Designing a nanobody against a Nitrosopumilus thioredoxin family protein

How does a binder grip a surface where greasy side chains lie among exposed backbone groups and acidic residues? Covering nonpolar groups is favorable, but burying a polar group without a partner has a cost. That is the problem posed by this site on a thioredoxin family protein from an unclassified Nitrosopumilus. All structures and binding outcomes here are computed predictions, not measurements.

Target: MKIQLITSEGCVGCEKIEKMLDEFRIDYELVDVAKNPRILEKFPVFMAPALIKNDEIVFTGVPKREEFLKKLGIDSNLK

Starting nanobody: EVQLVESGGGLVQPGGSLRLSCAASDYGAGIYIAGWYRQAPGKGREFVAAIIFEGGKEYADSVKGRFTISRDNSKNTVYLQMNSLRAEDTAVYYCAANRSPETYGWYWGQGTQVTVSS

In silico complex, binder last:
Amino acid sequence: MKIQLITSEGCVGCEKIEKMLDEFRIDYELVDVAKNPRILEKFPVFMAPALIKNDEIVFTGVPKREEFLKKLGIDSNLK
Amino acid sequence: EVQLVESGGGLVQPGGSLRLSCAASDYGAGIYIAGWYRQAPGKGREFVAAIIFEGGKEYADSVKGRFTISRDNSKNTVYLQMNSLRAEDTAVYYCAANRSPETYGWYWGQGTQVTVSS
């Protein structure tokens, strides 16, 4: 499973997604658009944060914990 | 279905300028028009510029300092000011937009030809 998190400088929502990914021990790559704008050639995503799973965009913005797990295919009774 | 309409392309000499515009035909669909891409004959699509929601403006290295993206949010219209044009800027230019996160997608315009030739 390949996870990429599209970020931008000063993105508060990005930090929230990073914390959730860490909580569930999900490995991911941070892709800062300012440092690697070529990511926009593959993924024309103009909203941060954006989460990409296996080369498919599964959400933008900050979903609630339950929706985050659902979109990533993780069904857990974890709080 | 939302259609993006580009305008402002044409033939210019090297060192010249053009201003591209992009607007949606229908504003009721939660469309965020934010990017410009280009495709030269026989080549793949290349990123040119974007305005990231809750972020900054981003440019491909090849156009930094020469191109400026701007946005009129009241009209949901995006512009690309192209200065100091070079032959290698010759391409079809496409604007691009995103739609709501719940039904995520991206949209392309039909393209406008920019030709830089002496």
């Amino acid at each position: 499973m390949k996870i990429q998190l599209i970020t931008s400088e000063g993105c508060v929502g990005c930090e929230k997604i990073e914390k959730m990914l860490d909580e569930f021990r999900i490995d991911y790559e941070l892709v800062d658009v300012a440092k690697n704008p070529r990511i926009l050639e593959k993924f024309p995503v103009f909203m941060a944060p954006a989460l990409i799973k296996n080369d498919e965009i599964v959400f933008t913005g900050v979903p609630k914990r339950e929706e985050f797990l659902k979109k990533l295919g993780i069904d857990s009774n974890l709080k | 279905e939302v259609q993006l309409v580009e305008s402002g392309g044409g033939l210019v000499q090297p060192g010249g300028s053009l201003r591209l515009s992009c607007a949606a035909s229908d504003y009721g669909a939660g469309i965020y028009i934010a990017g410009w891409y280009r495709q030269a004959p026989g080549k793949g699509r290349e990123f040119v510029a974007a305005i990231i929601f809750e972020g900054g403006k981003e440019y491909a290295d090849s156009v930094k300092g020469r191109f400026t993206i701007s946005r009129d949010n009241s009209k949901n219209t995006v512009y690309l000011q192209m200065n100091s044009l070079r032959a290698e800027d010759t391409a079809v230019y496409y604007c691009a937009a995103n739609r709501s996160p719940e039904t995520y997608g991206w949209y392309w315009g039909q393209g406008t030809q920019v030709t830089v030739s002496s």

Numbering is sequential along each chain, with no antibody scheme. Residues belong to the binder unless marked as the target's. Each variant is made from, and compared with, the best design so far, called the template.

At the start, Tyr32, Ala34, Tyr37, Ala50, Ile52, Ala96 and Asn98 surround Phe46 in a target loop. Framework Tyr37 and Phe47 meet the helix carrying target Leu40, while CDR3 reaches target strand residues Ile57 and Thr60.

1. What does I52F+N98L+S100E do to the starting design? The variant scores far below it, with no reliable binding arrangement predicted. Ile52 originally rests against target Val33 and Phe46, Asn98 hydrogen-bonds to the backbone of target Pro44 and Phe46, and Ser100 has no stable partner. Without a trustworthy structure, the loss cannot be traced to one mutation.

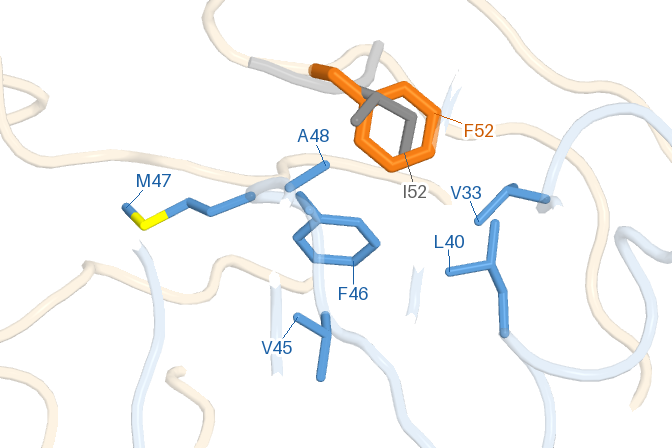
I52F, overlaid on the earlier pose near target Val33, Phe46 and Met47, with the old side chain gray, the new one orange and target residues blue. Each close-up shows one of several predicted models, with close polar atoms joined by dashes; a bond that most other predictions lack is treated as absent in the text.

2. How does E54D+A96T+N98W fare? It scores far below the template, and its placement is uncertain. Glu54 has no regular partner, but Ala96 and Asn98 both lie against target Phe46. Enlarging both may crowd that ring, and tryptophan cannot reproduce the hydrogen bonding of the asparagine amide.

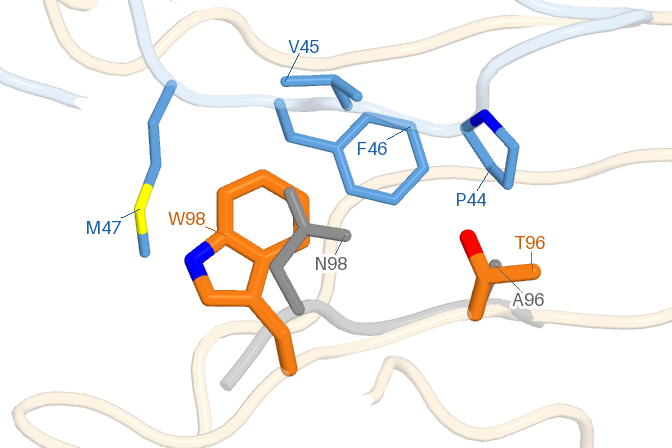
N98W and A96T, overlaid on the earlier pose beside target Pro44, Val45, Phe46 and Met47.

3. What follows from I52F+E58V, both in CDR2? This pair scores above the template and replaces it. Phe52 keeps isoleucine's contacts and extends to target Ser8, Leu40, Met47 and Ala48, suggesting that the ring fills spare room. Val58 puts a nonpolar group against target Val33 and Pro37, where glutamate met target Val33 and Ala34. Glu54 now touches target Met47 and Ala48 and hydrogen-bonds to the latter's backbone, although Tyr32 eases off target Phe46. Either mutation could account for the gain.

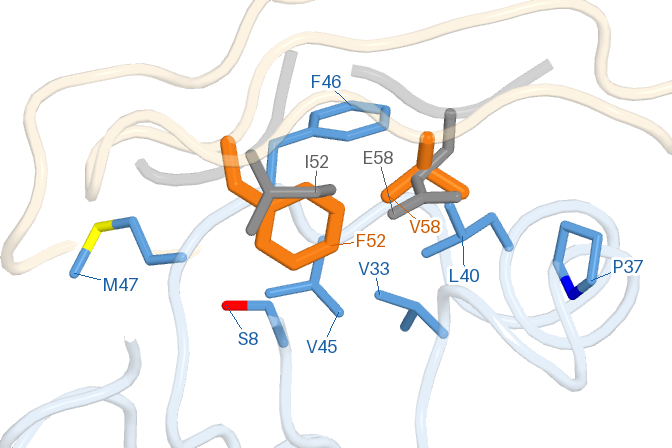
I52F and E58V with target Val33, Pro37, Leu40, Phe46 and Met47.

4. Where does G56I+N98L+Y104I land? It scores above the template, and all three mutations are carried forward. Leu98 gives up a hydrogen bond to the backbone of target Phe46 but still lies against that residue, a plausible partner for leucine. Ile104 covers target Ile57, Val58 and Phe59 as tyrosine did, and Ile56 only grazes target Ser8 and Glu9. The contacts do not single out a cause. Since Phe52 and Leu98 now coexist, suspicion for variant 1 shifts toward S100E, though the background differs.

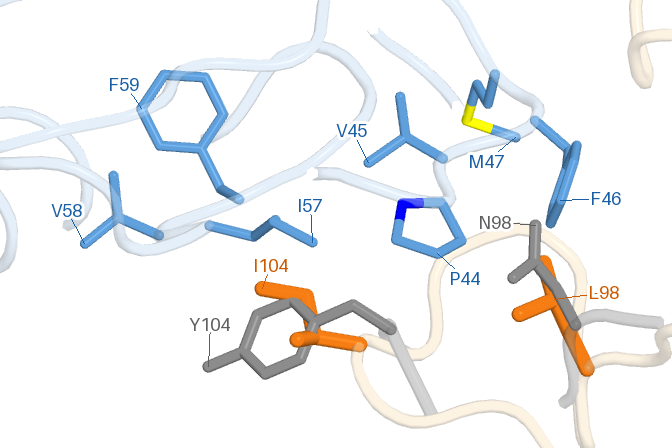
Y104I and N98L with target Phe46, Ile57, Val58 and Phe59.

5. What is the effect of F52V+I104M? The result scores far below the template, and no dependable complex emerges. Valine is probably too short to span target Val33, Leu40, Phe46, Met47 and Ala48 as Phe52 does. Methionine also replaces a branched side chain with a more flexible one on the target strand, so both may contribute.

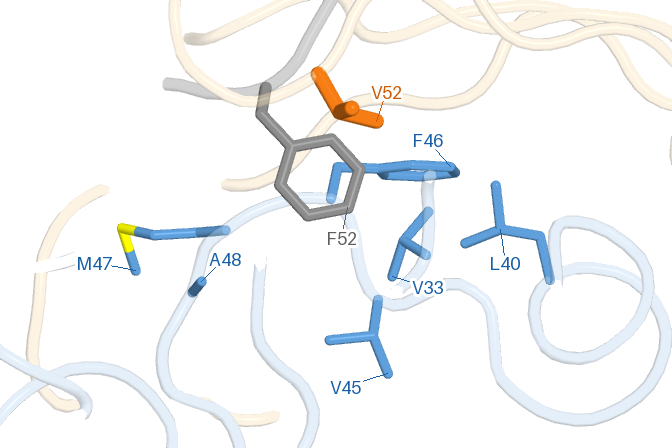
F52V among target Val33, Leu40, Phe46, Met47 and Ala48.

6. How does F52Y+Y59K compare? It too scores far below the template, with its docking unresolved. Tyrosine keeps the ring at 52 but adds a hydroxyl that may be costly to bury among nonpolar target residues. Tyr59 only brushes target Pro37, yet lysine there could disturb the binder itself.

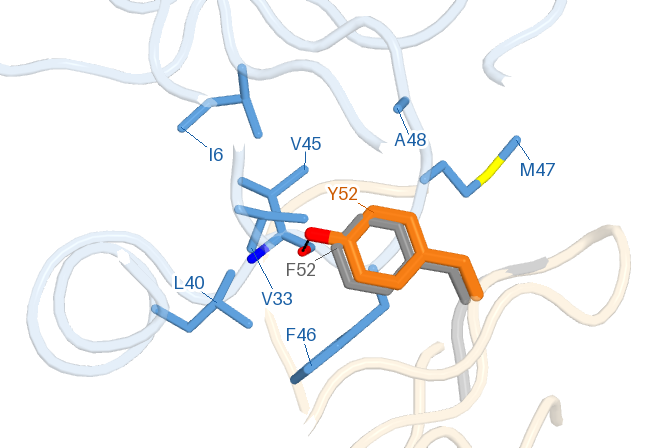
F52Y among target Ile6, Val33, Leu40, Val45 and Phe46.

7. What happens with F52L+L98T? The pair scores far below the template, and the prediction settles on no convincing orientation. Both original side chains touch target Phe46, and both replacements are smaller. Thinner nonpolar cover around that ring is a reasonable explanation, though no reliable structure confirms it.

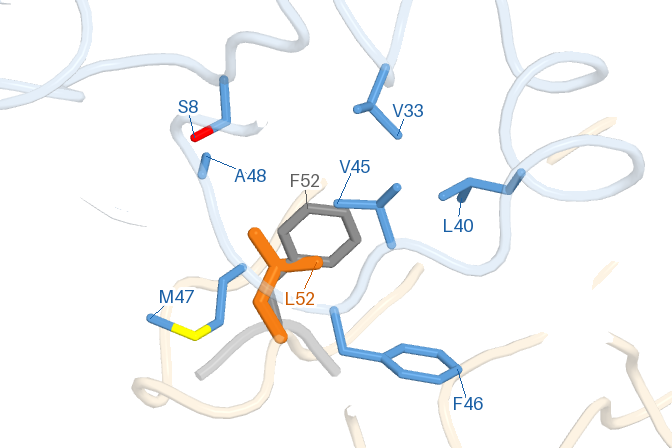
F52L among target Val33, Leu40, Phe46 and Met47.

8. What comes of A34P+I104L? This variant scores below the template. Pro34 still meets target Phe46, but Leu98 loses that contact, perhaps because proline distorts the neighboring backbone. Leu104 retains target Ile57 while letting go of target Val58 and Phe59. Leucine and isoleucine are isomers, so branching may matter on this strand.

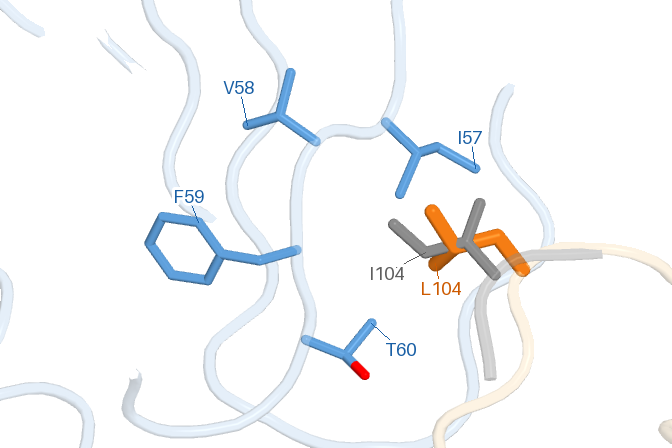
I104L beside target Ile57, Val58, Phe59 and Thr60.

9. How does the CDR3 pair E102A+W106T perform? It scores above the template and takes its place. Ala102 keeps the backbone hydrogen bond to target Thr60 and gains contact with target Met47, a neighbor that plausibly suits a methyl group better than a carboxylate. Thr106 only skims target Pro44, whereas tryptophan lay against target Pro44 and Ile57. That large ring appears dispensable here, although the two effects are not separated.

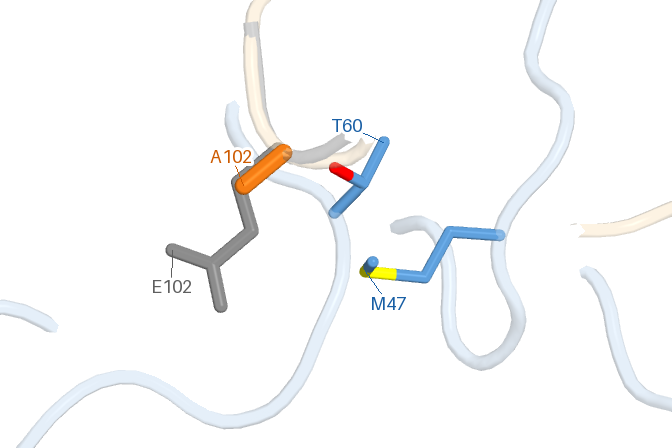
E102A with target Met47 and Thr60.

10. What does Y32N+S100E bring? It scores below the new template. Residue 32 touches target Phe46 only lightly in either form, and Glu100 just grazes target Thr60. Ala96, Leu98 and Thr103 gain contacts, and Glu46 is no longer near the like charge of target Glu41. However, Ala102 loses both target Met47 and its hydrogen bond to target Thr60, suggesting an unhelpful shift of CDR3.

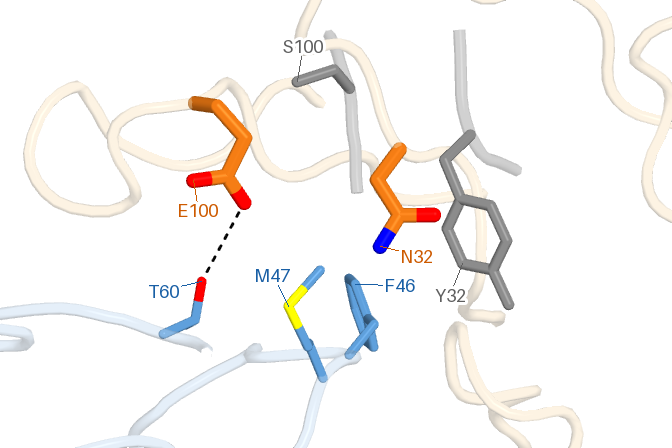
Y32N and S100E near target Phe46, Met47 and Thr60.

11. And I33G+F53R? Together they score below the template. Arg53 preserves phenylalanine's backbone hydrogen bond with target Phe46 and its contact with target Met47. Ile33 has no consistent target partner, and glycine there scarcely reaches target Phe46. Despite gains elsewhere, Ala34 slips off target Phe46 and Glu54 off target Met47. Removing isoleucine may loosen the binder's own structure.

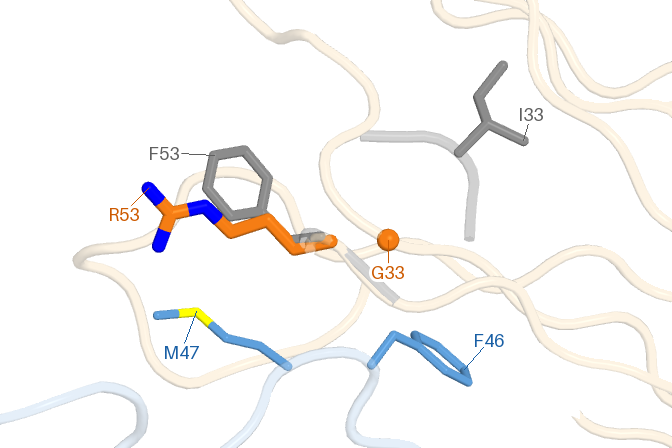
F53R and I33G beside target Phe46 and Met47.

12. What if the mutations are recombined as Y32N+F53R+S100E? This combination scores far below the template. Asn32 stays marginal, Glu100 brushes target Met47, and Ala102 again loses its hold on target Met47 and Thr60. The only difference from variant 10 is F53R, so arginine appears to deepen the loss. It keeps phenylalanine's contacts, but a charged side chain may be a poorer neighbor for target Met47.

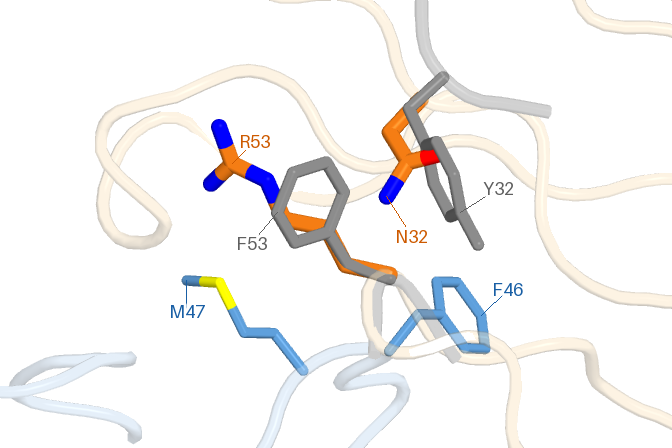
F53R and Y32N beside target Phe46 and Met47.

13. Where does I33G+S100E fall? It scores below the template. Gly33 makes only glancing contact with target Phe46, and residue 100 has no lasting partner before or after. Thr103 gains a backbone hydrogen bond to target Thr60, but Ala34 leaves target Phe46 and Ala102 leaves target Met47. Both mutations seem to act indirectly, through the positions of their neighbors.

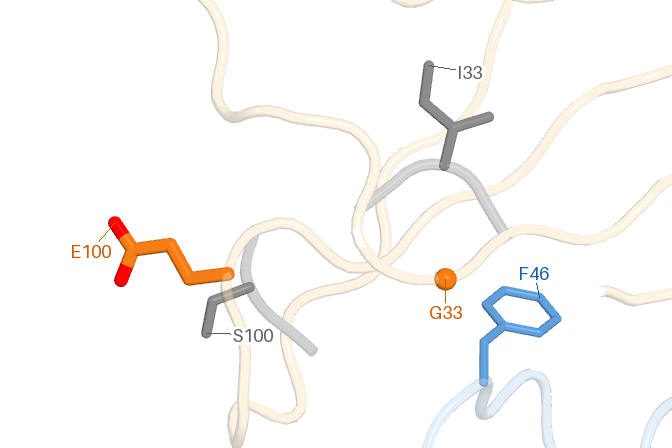
I33G and S100E, with the old binder overlaid on the new pose near target Phe46.

14. What results from I33G+E54S? The variant scores below the template. Serine, probably too short, loses Glu54's contacts with target Met47 and Ala48, including the hydrogen bond to the latter's backbone. Gly33 again only skims target Phe46, and Ala34 loses that residue, as in every I33G variant. Ala102 also parts from target Met47.

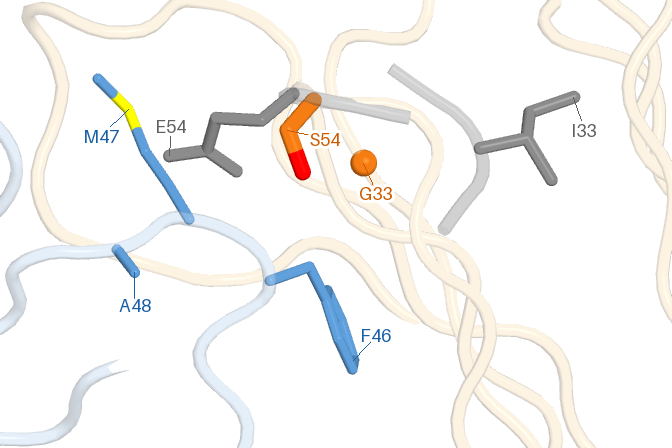
E54S and I33G near target Phe46, Met47 and Ala48.

15. How does F52L+Y59H+L98F turn out? It scores far below the template. Leu52 retains target Val33 and Phe46 but misses target Leu40 and Met47, consistent with this space favoring a ring. His59, like tyrosine, merely brushes target Pro37. Phe98 adds target Met47 to its contact with target Phe46, while Ala102 loses target Met47 and Thr60, possibly displaced by the added bulk.

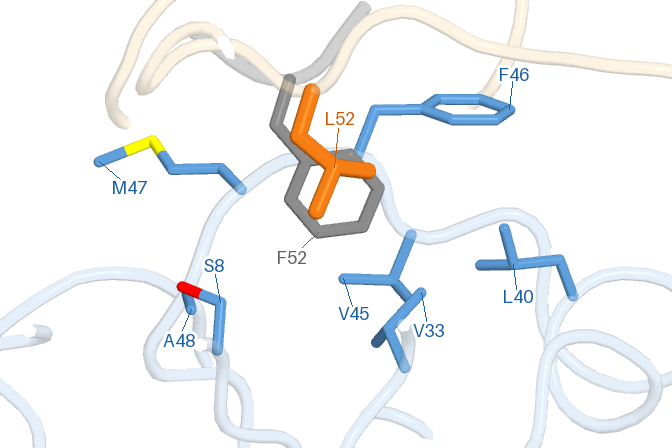
F52L among target Val33, Leu40, Phe46 and Met47.

16. What about A50P+I104L? This pair scores far below the template and yields no credible docked structure. Ala50 lies against target Phe46, where proline would add bulk and remove a backbone hydrogen-bond donor. Ile104 covers target Ile57 and Val58, and leucine fitted that strand less fully in variant 8. Both changes are suspect.

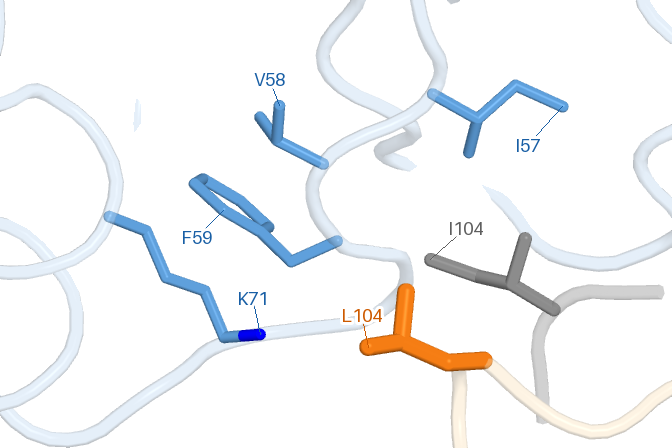
I104L near target Ile57, Val58, Phe59 and Lys71.

17. What does R99V+S100E do? It scores far below the template. Neither position engages the target consistently, before or after, so direct contacts do not explain the drop. Ala102 loses target Met47 and its hydrogen bond to target Thr60, hinting at a reshaped loop. Removing a positive charge while adding a negative one may also matter near target acids.

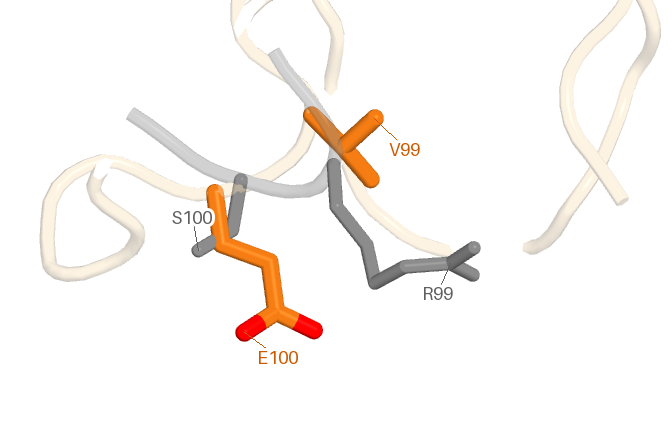
S100E and R99V, with no target residue close enough to be drawn.

18. How does F52Y+F53L+E54Y compare? The trio scores far below the template. Tyr52 keeps phenylalanine's contacts, adds target Ser8 and Val45, and hydrogen-bonds to the latter's backbone, so an unpaired hydroxyl cannot be the general explanation for tyrosine's poor showing. Leu53 preserves the links to target Phe46 and Met47. Tyr54, however, loses Glu54's hold on target Met47 and Ala48, and Ala102 leaves target Met47. These losses may outweigh the new bond.

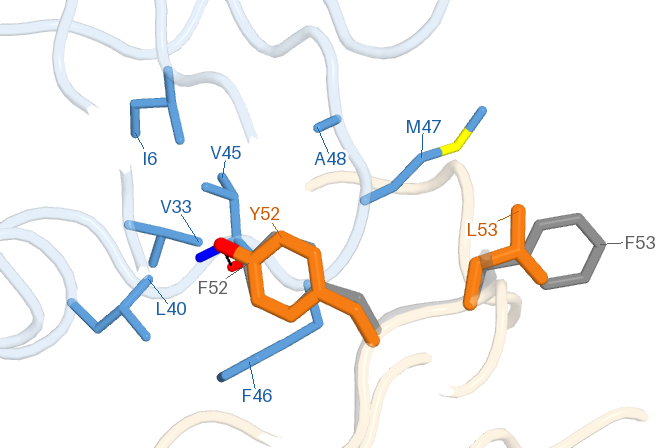
F52Y and F53L among target Val33, Leu40, Val45, Phe46 and Met47.

The best design overall is variant 9, carrying I52F+G56I+E58V+N98L+E102A+Y104I+W106T. It scores far above the starting nanobody, and its interface is predicted with confidence.

Final nanobody: EVQLVESGGGLVQPGGSLRLSCAASDYGAGIYIAGWYRQAPGKGREFVAAIFFEGIKVYADSVKGRFTISRDNSKNTVYLQMNSLRAEDTAVYYCAALRSPATIGTYWGQGTQVTVSS

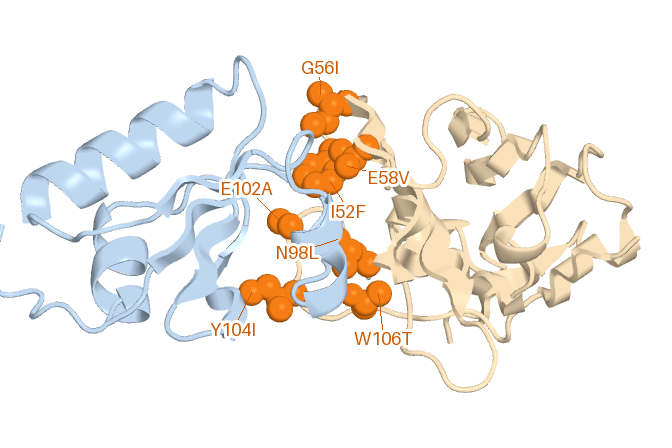
The whole final complex, with the target pale blue, the binder pale orange and side chains that differ from the start shown as orange spheres.

What does this target want from a binder? The predictions favor a nonpolar enclosure for target Phe46, built from small Ala34 and Ala50, aliphatic Leu98, and aromatic Tyr37 and Phe52. Phe52 also bridges target Val33, Leu40 and Met47, and every variant replacing it falls far behind, though always alongside other mutations. Tyr37, Phe47 and a small nonpolar Val58 cover the target helix around Pro37 and Leu40, while branched Ile104 suits target Ile57 and Val58.

The favored polar links go largely to the target's backbone: Tyr37 to target Leu40, Phe53 to target Phe46, and Glu54 to target Ala48. The backbone of Ala102 bonds to target Thr60, and its methyl group joins Phe53 beside target Met47.

The predictions argue against arginine at 53 and, less cleanly because the mutations come in groups, against proline at 34 or 50, glycine at 33, glutamate at 100, and serine or tyrosine at 54. They favor preserving the residues that appear to shape the loops, even those that hardly touch the target.